The target is bacterial 7,8-dihydroneopterin aldolase: MEEIEDLALVRIENLKLRTIIGINEWERKEKQDVTVNIKIRFDATRAGQSDRIEDTVNYKAITKKVIKTVEESEFYLVEKLARAILDISMEDPRVVWASVKLDKPFALRFADSVSIEVSDRRR

The starting design is an 83-residue minibinder: GEEPYIAISLKGLEKFFKLMREKGVPSNPALFDVDPKTDTVYAFPRRIPKYAKFLSKDPKEQERIAKIMIDVLEEIEKEEEAQ

Structure prediction before any mutation:
């Protein structure tokens, strides 16, 4: 297996979504804005040879499922929300590695955002 | 120089979100500093234009959103001061 950095990289950038997130009572009653950044590395050798859509990672389908899952979720912890997105990003067995950065803009008055980043590698 | 703020109650915050939904304007609880011990919610008008820019690329829409949010917050604050 080649090094991860030699694999094709798909970026889903600055996906703006709204969800119920947080432990405070006022956070349970109104959606917050979150920004999601997903990186996916997969072996693109077959897709590069065949020029066939079925041989590549379907980032449109991943994005649709992420949107639905996030907008319908009511998690308490950003760690759990980030894990849910990461699990979706890893569902296609051709995905070797993925990372998810989840931002809560406006969470701190003097900072642009608070974020958590999680990743996973298929063995 | 302390940053200007609008102060309302937690009940006022619920009213704010209800009014924003009625007006079709999204809002976000993270915009507010909440002190449940004193039943006080702080909104900072200087943050509101930044949030409007996050919501829309259209400068006219940004101005509309920011004005609605500030006006509703100020109305709620004024109502609560009168009680």
């Amino acid at each position: 297996m080649e090094e991860i950095e030699d694999l094709a990289l798909v970026r889903i950038e600055n996906l703006k979504l709204r969800t119920i997130i947080g432990i405070n009572e006022w956070e349970r009653k109104e959606k917050q804005d979150v920004t999601v950044n997903i990186k996916i590395r997969f072996d693109a050798t077959r897709a590069g040879q065949s020029d066939r859509i079925e041989d590549t990672v379907n980032y449109k389908a991943i994005t649709k499922k992420v949107i639905k899952t996030v907008e319908e979720s009511e998690f308490y912890l950003v760690e759990k929300l980030a894990r849910a997105i990461l699990d979706i990003s890893m569902e296609d067995p051709r995905v070797v590695w993925a990372s998810v950065k989840l931002d809560k803009p406006f969470a701190l008055r003097f900072a642009d955002s608070v974020s958590i980043e999680v990743s996973d590698r298929r063995r | 120089g302390e940053e200007p703020y609008i102060a309302i109650s937690l009940k006022g915050l619920e009213k704010f979100f209800k009014l924003m939904r009625e007006k079709g304007v999204p809002s976000n609880p993270a915009l507010f500093d909440v002190d449940p011990k004193t039943d006080t919610v702080y909104a900072f008008p200087r943050r509101i234009p930044k949030y409007a820019k996050f919501l829309s690329k259209d400068p006219k829409e940004q101005e509309r959103i920011a004005k609605i949010m500030i006006d509703v917050l100020e109305e709620i604050e004024k109502e609560e001061e009168a009680q």

The site on the target spans strand residues K16, R18, Q32 and D33, a helix bearing W26 and K29, the adjoining E30, and a loop from P105 to D112. The binder meets it with its first two helices, a strand and several loops. All structures and binding effects here are computed estimates that would need testing in the laboratory. Each variant is built from, and compared with, the current lead, which at first is the starting design.

Would you expect S to Q at position 27, with F to D at position 44, to loosen the binder's hold? Yes, the predicted hold loosens. Binder Q27 keeps the hydrogen bond to the backbone of target R18. Binder D44 trades a ring lying against target R109 for a salt bridge, while binder P36 loses touch with target W26. The new charge pair apparently does not make up for the lost packing.

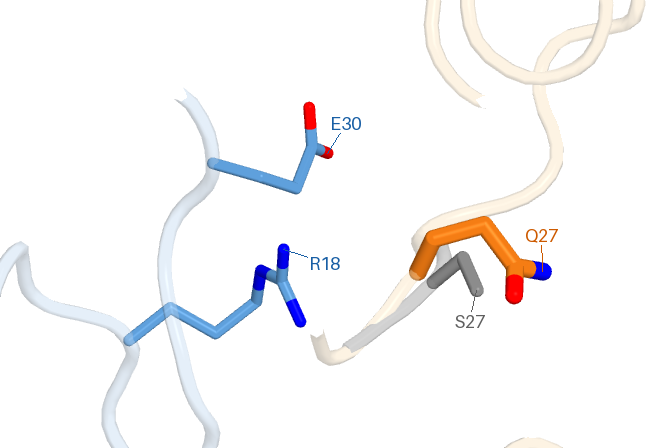
S to Q at binder position 27 near target R18 and E30, with the old side chain gray, the new one orange and target residues blue. Only one of the repeated predictions is pictured each time, with dashes for its possible hydrogen bonds; the description keeps to bonds found in a majority of the models.

What's the predicted effect on binding of E to Q at position 14, with F to I at position 44? Negative. Uncharged Q14 in the binder's first helix gives up the salt bridge to target K29. Binder I44 still rests against target R109, but binder R47 no longer does, and binder P36 leaves target W26. Either mutation could be responsible.

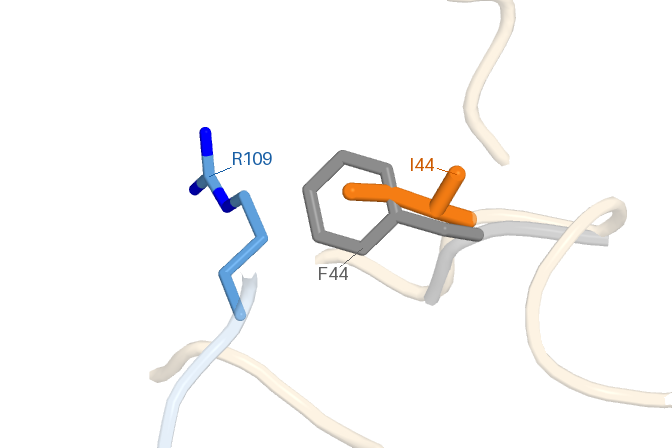
F to I at binder position 44, beside target R109.

Is it true that P to S at position 26, with N to S at position 28, would leave binding unaffected? No, predicted binding drops. Binder position 26 only grazes target R18 either way. Binder N28 lies against target Q32 and hydrogen-bonds to target D33, whereas the shorter serine hardly reaches them. The contact between binder P36 and target W26 also goes. Removing proline may make the loop more flexible too.

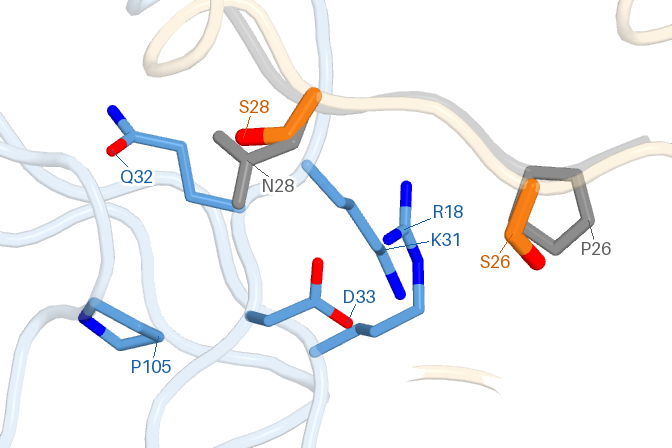
Serines at binder positions 26 and 28, with target R18, K31, Q32, D33 and P105.

How does P to N at position 29, with F to L at position 54, change binding? It sharply erodes predicted binding, and no reliable bound arrangement emerges. In the current lead, binder P29 sits against target E30 and Q32. Binder F54, in the second helix, lies among target K16, D33, P105 and F106 and hydrogen-bonds to the K16 backbone. Losing either the rigid proline or the broad ring could unsettle the fit.

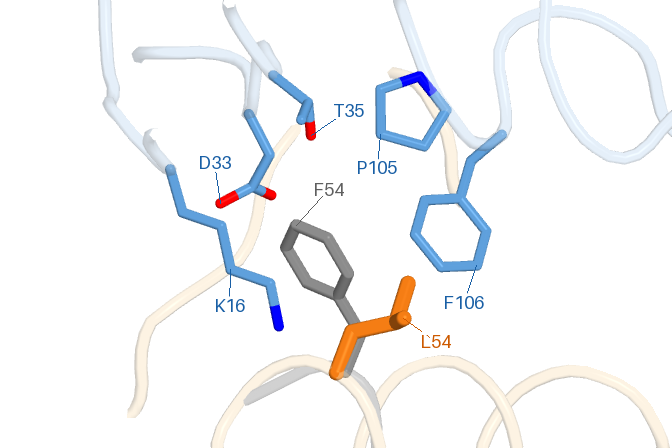
F to L at binder position 54, overlaid on the earlier pose, with target K16, D33, P105 and F106.

Should the variant with F to R at position 17 and Y to F at position 51 bind worse than the current lead? Yes, it is predicted to be far worse, and its placement is uncertain. Binder F17 normally rests against target E30. Binder Y51 hydrogen-bonds to target R18 and D33, and phenylalanine lacks the hydroxyl suited to that job. This is a plausible cost, though the arginine may also contribute.

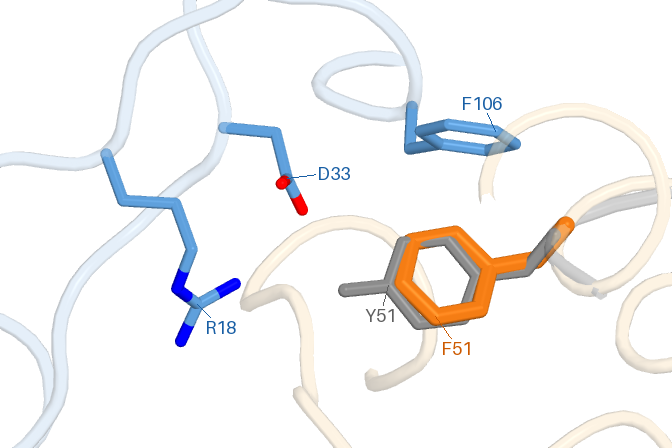
Y to F at binder position 51, overlaid on the earlier pose, with target R18, D33 and F106.

With R to M at position 47 and K to R at position 50, is predicted binding stronger or weaker? Stronger. Both sit in the binder's second helix. Binder M47 gives up a hydrogen bond to the backbone of target F106 but stays nestled against F106 and R109. Where binder K50 only brushed target F106, R50 lies against it and hydrogen-bonds to the backbone of target P105, R109, A111 and D112. Arginine's broad tip can donate to several carbonyls at once, which probably suits this loop, though the mutations are not tested separately. Both are carried forward in the new lead.

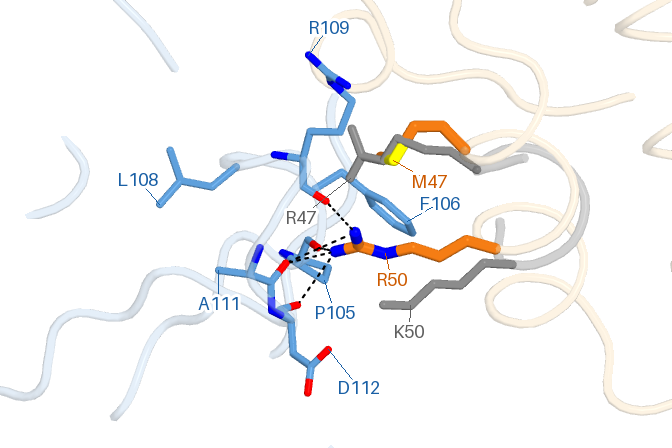
R to M at binder position 47 and K to R at position 50, beside the target loop from P105 to D112.

Would you expect S to E at position 27, with F to W at position 54, to loosen the hold? Yes, greatly in the prediction, which finds no dependable pose. Binder S27 normally bonds to the backbone of target R18, and binder F54 fits beside target P105 and F106. Both replacements are larger and one adds charge, so crowding is possible, but the cause is unresolved.

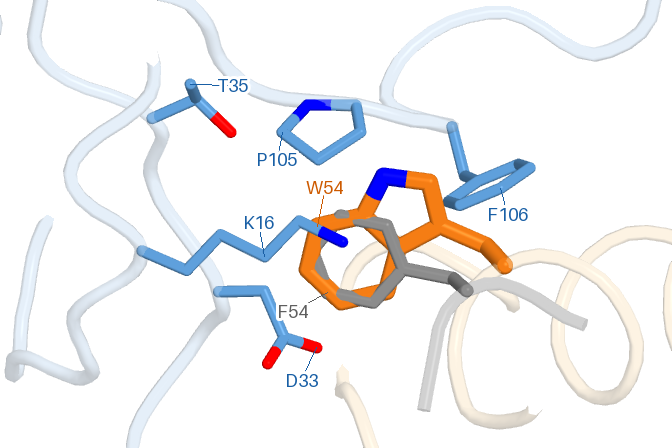
F to W at binder position 54, with target K16, D33, T35, P105 and F106.

What's the predicted effect of S to Y at position 27, with N to D at position 28? Strongly negative, with no settled binding position. Tyrosine adds bulk to the binder loop near target R18. Aspartate replaces an amide that hydrogen-bonds to target D33 with a negative charge, which may repel that same residue.

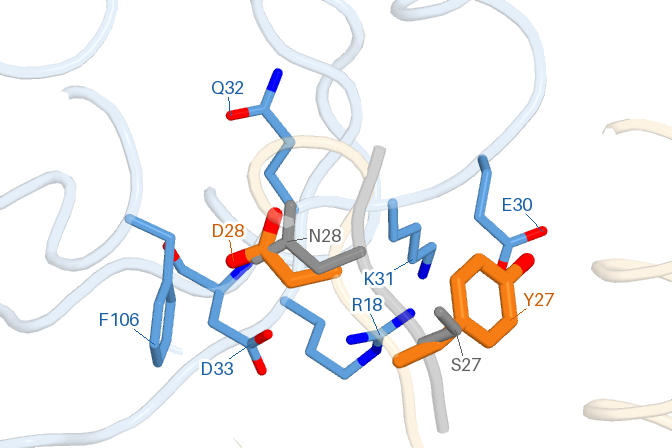
S to Y at binder position 27 and N to D at position 28, overlaid on the earlier pose, near target R18, Q32 and D33.

Is it true that F to A at position 44, with R to N at position 50, would leave binding unaffected? No, computed binding falls steeply. Binder A44 has no lasting contact with the target, and binder M47 also loses target R109. Binder N50 forfeits arginine's backbone hydrogen bonds and just skims target F106. Binder E14 gains contact with target K29, but the shorter side chains seem to leave the target loop poorly held.

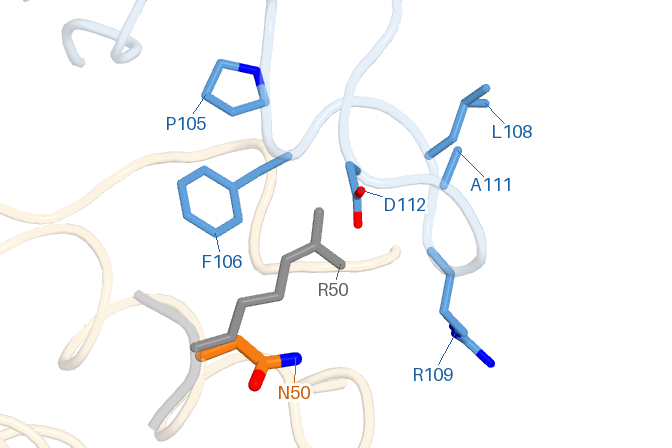
R to N at binder position 50, beside the target loop from P105 to D112.

How does D to P at position 33, with R to K at position 50, change binding? Predicted binding suffers badly, and the binder cannot be placed with confidence. Proline removes the salt bridge from binder D33 to target R109 and may distort the binder's strand. Lysine keeps the charge at binder position 50, but it hardly engaged the target there in the starting design.

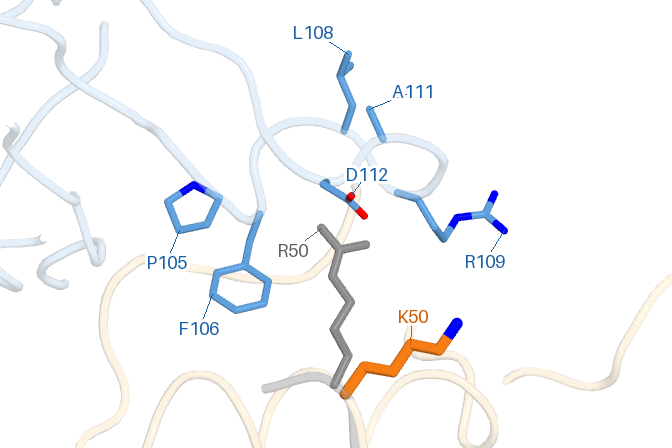
R to K at binder position 50, overlaid on the earlier pose, beside the target loop from P105 to D112.

Should the variant with F to R at position 44 and F to W at position 54 bind worse than the current lead? Yes, it is expected to be much worse. Binder R44 still touches target R109 but brings two positive charges together. Binder W54 keeps its neighbors and hydrogen-bonds to target D33, yet loses the bond to the target K16 backbone. The salt bridge from binder E3 to target R109 disappears, as does the contact between binder P36 and target W26.

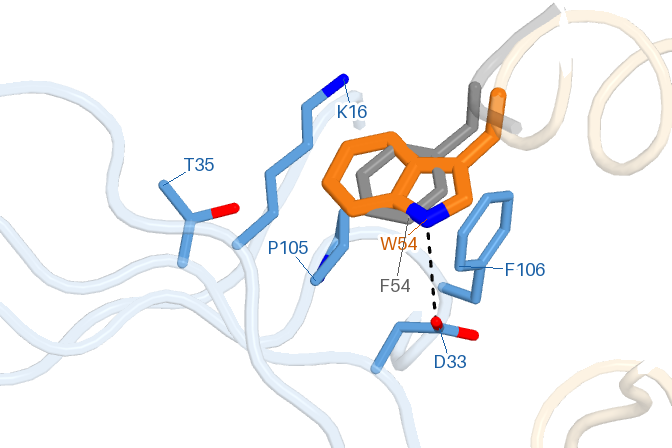
F to W at binder position 54, among target K16, D33, T35, P105 and F106.

With F to D at position 17 and F to Y at position 44, is predicted binding stronger or weaker? Much weaker. Binder Y44 lies against target R109 just as phenylalanine does. Binder D17 still touches target E30, but now acid faces acid. That repulsion, along with the loss of a ring from the first helix, is the likelier explanation.

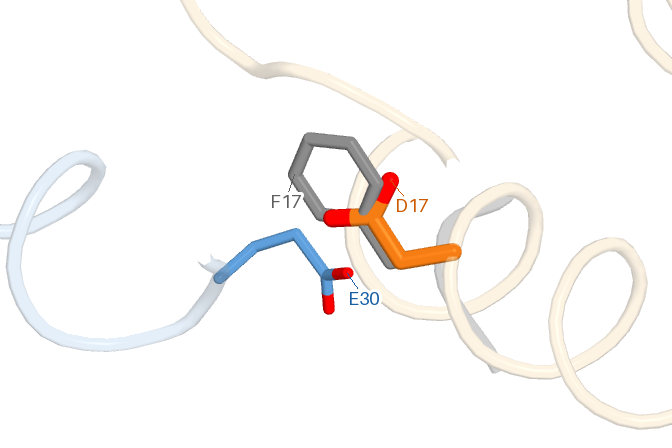
F to D at binder position 17, beside target E30.

Would you expect P to E at position 36, with F to Y at position 54, to loosen the hold? No, the predicted hold tightens. Binder E36, in a loop, stays against target W26, although it comes near the like-charged target E25. Binder Y54 preserves the bond to the target K16 backbone and the fit among K16, D33, P105 and F106. These contacts do not explain the gain, and neither mutation can be credited alone. This variant becomes the current lead.

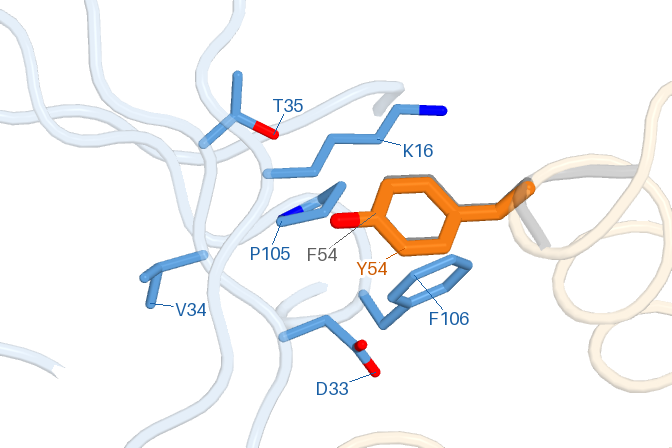
F to Y at binder position 54, with target K16, D33, V34, T35, P105 and F106.

What's the predicted effect of N to S at position 28, with L to K at position 55? Strongly negative. Binder S28 again hardly reaches target Q32 and D33. Binder K55, replacing a leucine with no regular target contact, forms a salt bridge with target D33 but approaches the positive target R18. Binder E3 and M47 shift from target R109 to F110, and binder R50 swaps its bond to the target P105 backbone for a salt bridge with target D112.

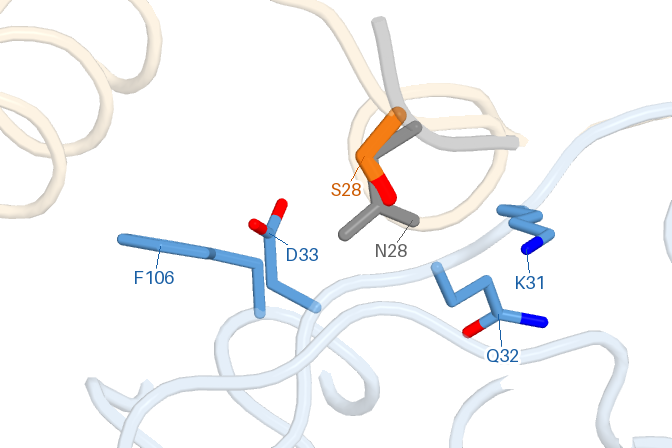
N to S at binder position 28, with target K31, Q32, D33 and F106.

Is it true that N to S at position 28, with D to E at position 33, would leave binding unaffected? No, predicted binding drops sharply. Binder E33 keeps the salt bridge to target R109, but binder S28 loses asparagine's contacts. Binder R50 releases target P105 and F106 while pairing with target D112, and binder Y54 gains a hydrogen bond to target T35. The new bonds apparently do not compensate.

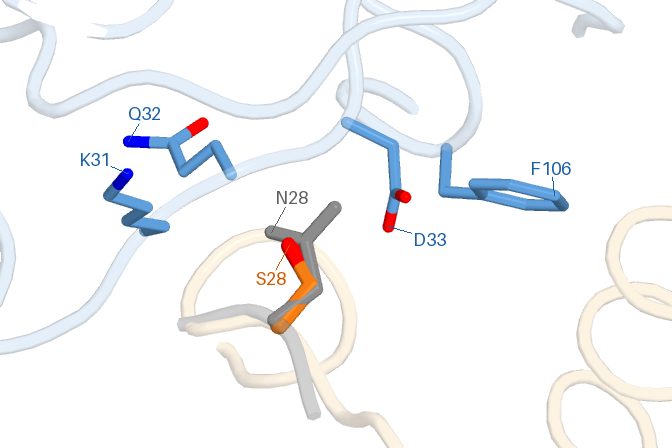
N to S at binder position 28, near target K31, Q32, D33 and F106.

How does N to S at position 28, with E to K at position 77, change binding? It severely erodes predicted binding, even though binder E36 is no longer close to target E25. Position 77, in the binder's third helix, makes no consistent target contact with either residue. That points to the lost grip of binder N28 on target Q32 and D33, although an indirect effect of the charge reversal remains possible.

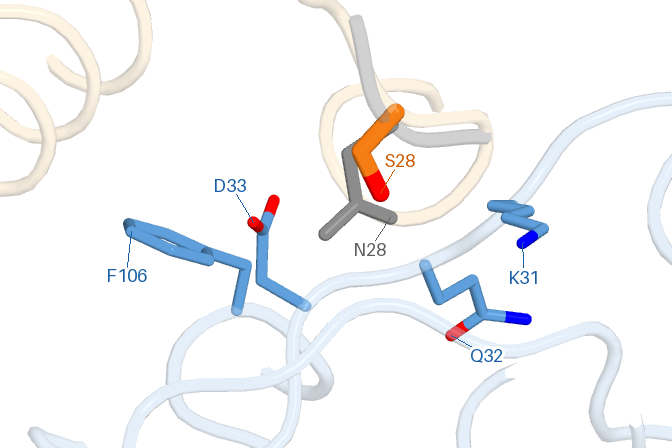
N to S at binder position 28, beside target K31, Q32, D33 and F106.

Should the variant with N to S at position 28 and Y to H at position 51 bind worse than the current lead? Yes, it is predicted to be far worse, with no trustworthy pose. Binder N28 and Y51 both hydrogen-bond to target D33, and Y51 also engages target R18 and F106. Both replacements are shorter and may fail to reach these partners.

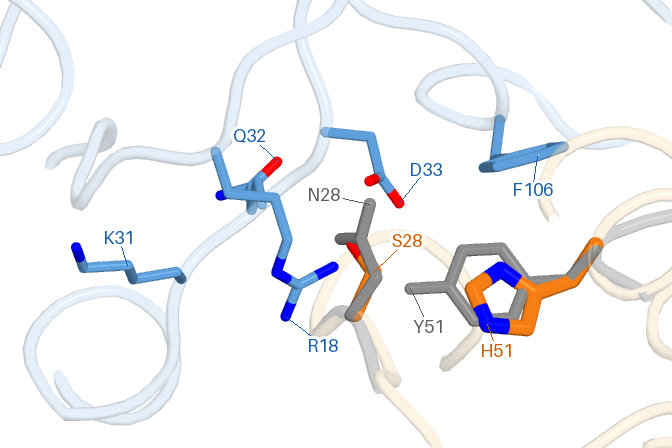
N to S at binder position 28 and Y to H at position 51, with target R18, K31, Q32, D33 and F106.

The best design overall carries P to E at position 36, R to M at position 47, K to R at position 50 and F to Y at position 54. It is predicted to bind far better than the starting design, with a confidently modelled interface.

Its sequence is: GEEPYIAISLKGLEKFFKLMREKGVPSNPALFDVDEKTDTVYAFPRMIPRYAKYLSKDPKEQERIAKIMIDVLEEIEKEEEAQ

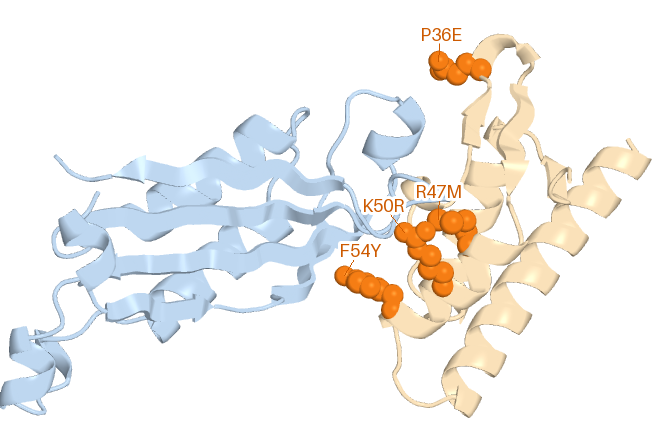
The whole final complex, with the target pale blue, the binder pale orange and the side chains that differ from the start as orange spheres.

For this target, the predictions favor a binder that holds both the loop from P105 to D112 and the strand residues around D33. At the target loop, they favor arginine at binder position 50 to bond with the backbone, alongside methionine at 47 against target F106 and R109. Target R109 is also met by phenylalanine at binder position 44 and acids at 3 and 33.

At the target strands, they favor asparagine at binder position 28 and tyrosine at 51 as hydrogen-bond partners for target D33, with tyrosine or phenylalanine at 54 and serine at 27. Binder F17, R21 and P29 surround target E30, while binder V34 and E36 cover target W26.

The predictions lean against shortening binder residues 28, 50 or 51, placing leucine or tryptophan at 54, and setting like charges opposite target E30, D33 or R109. Because every variant pairs two mutations, these preferences are inferences, and the best supported is to keep binder N28.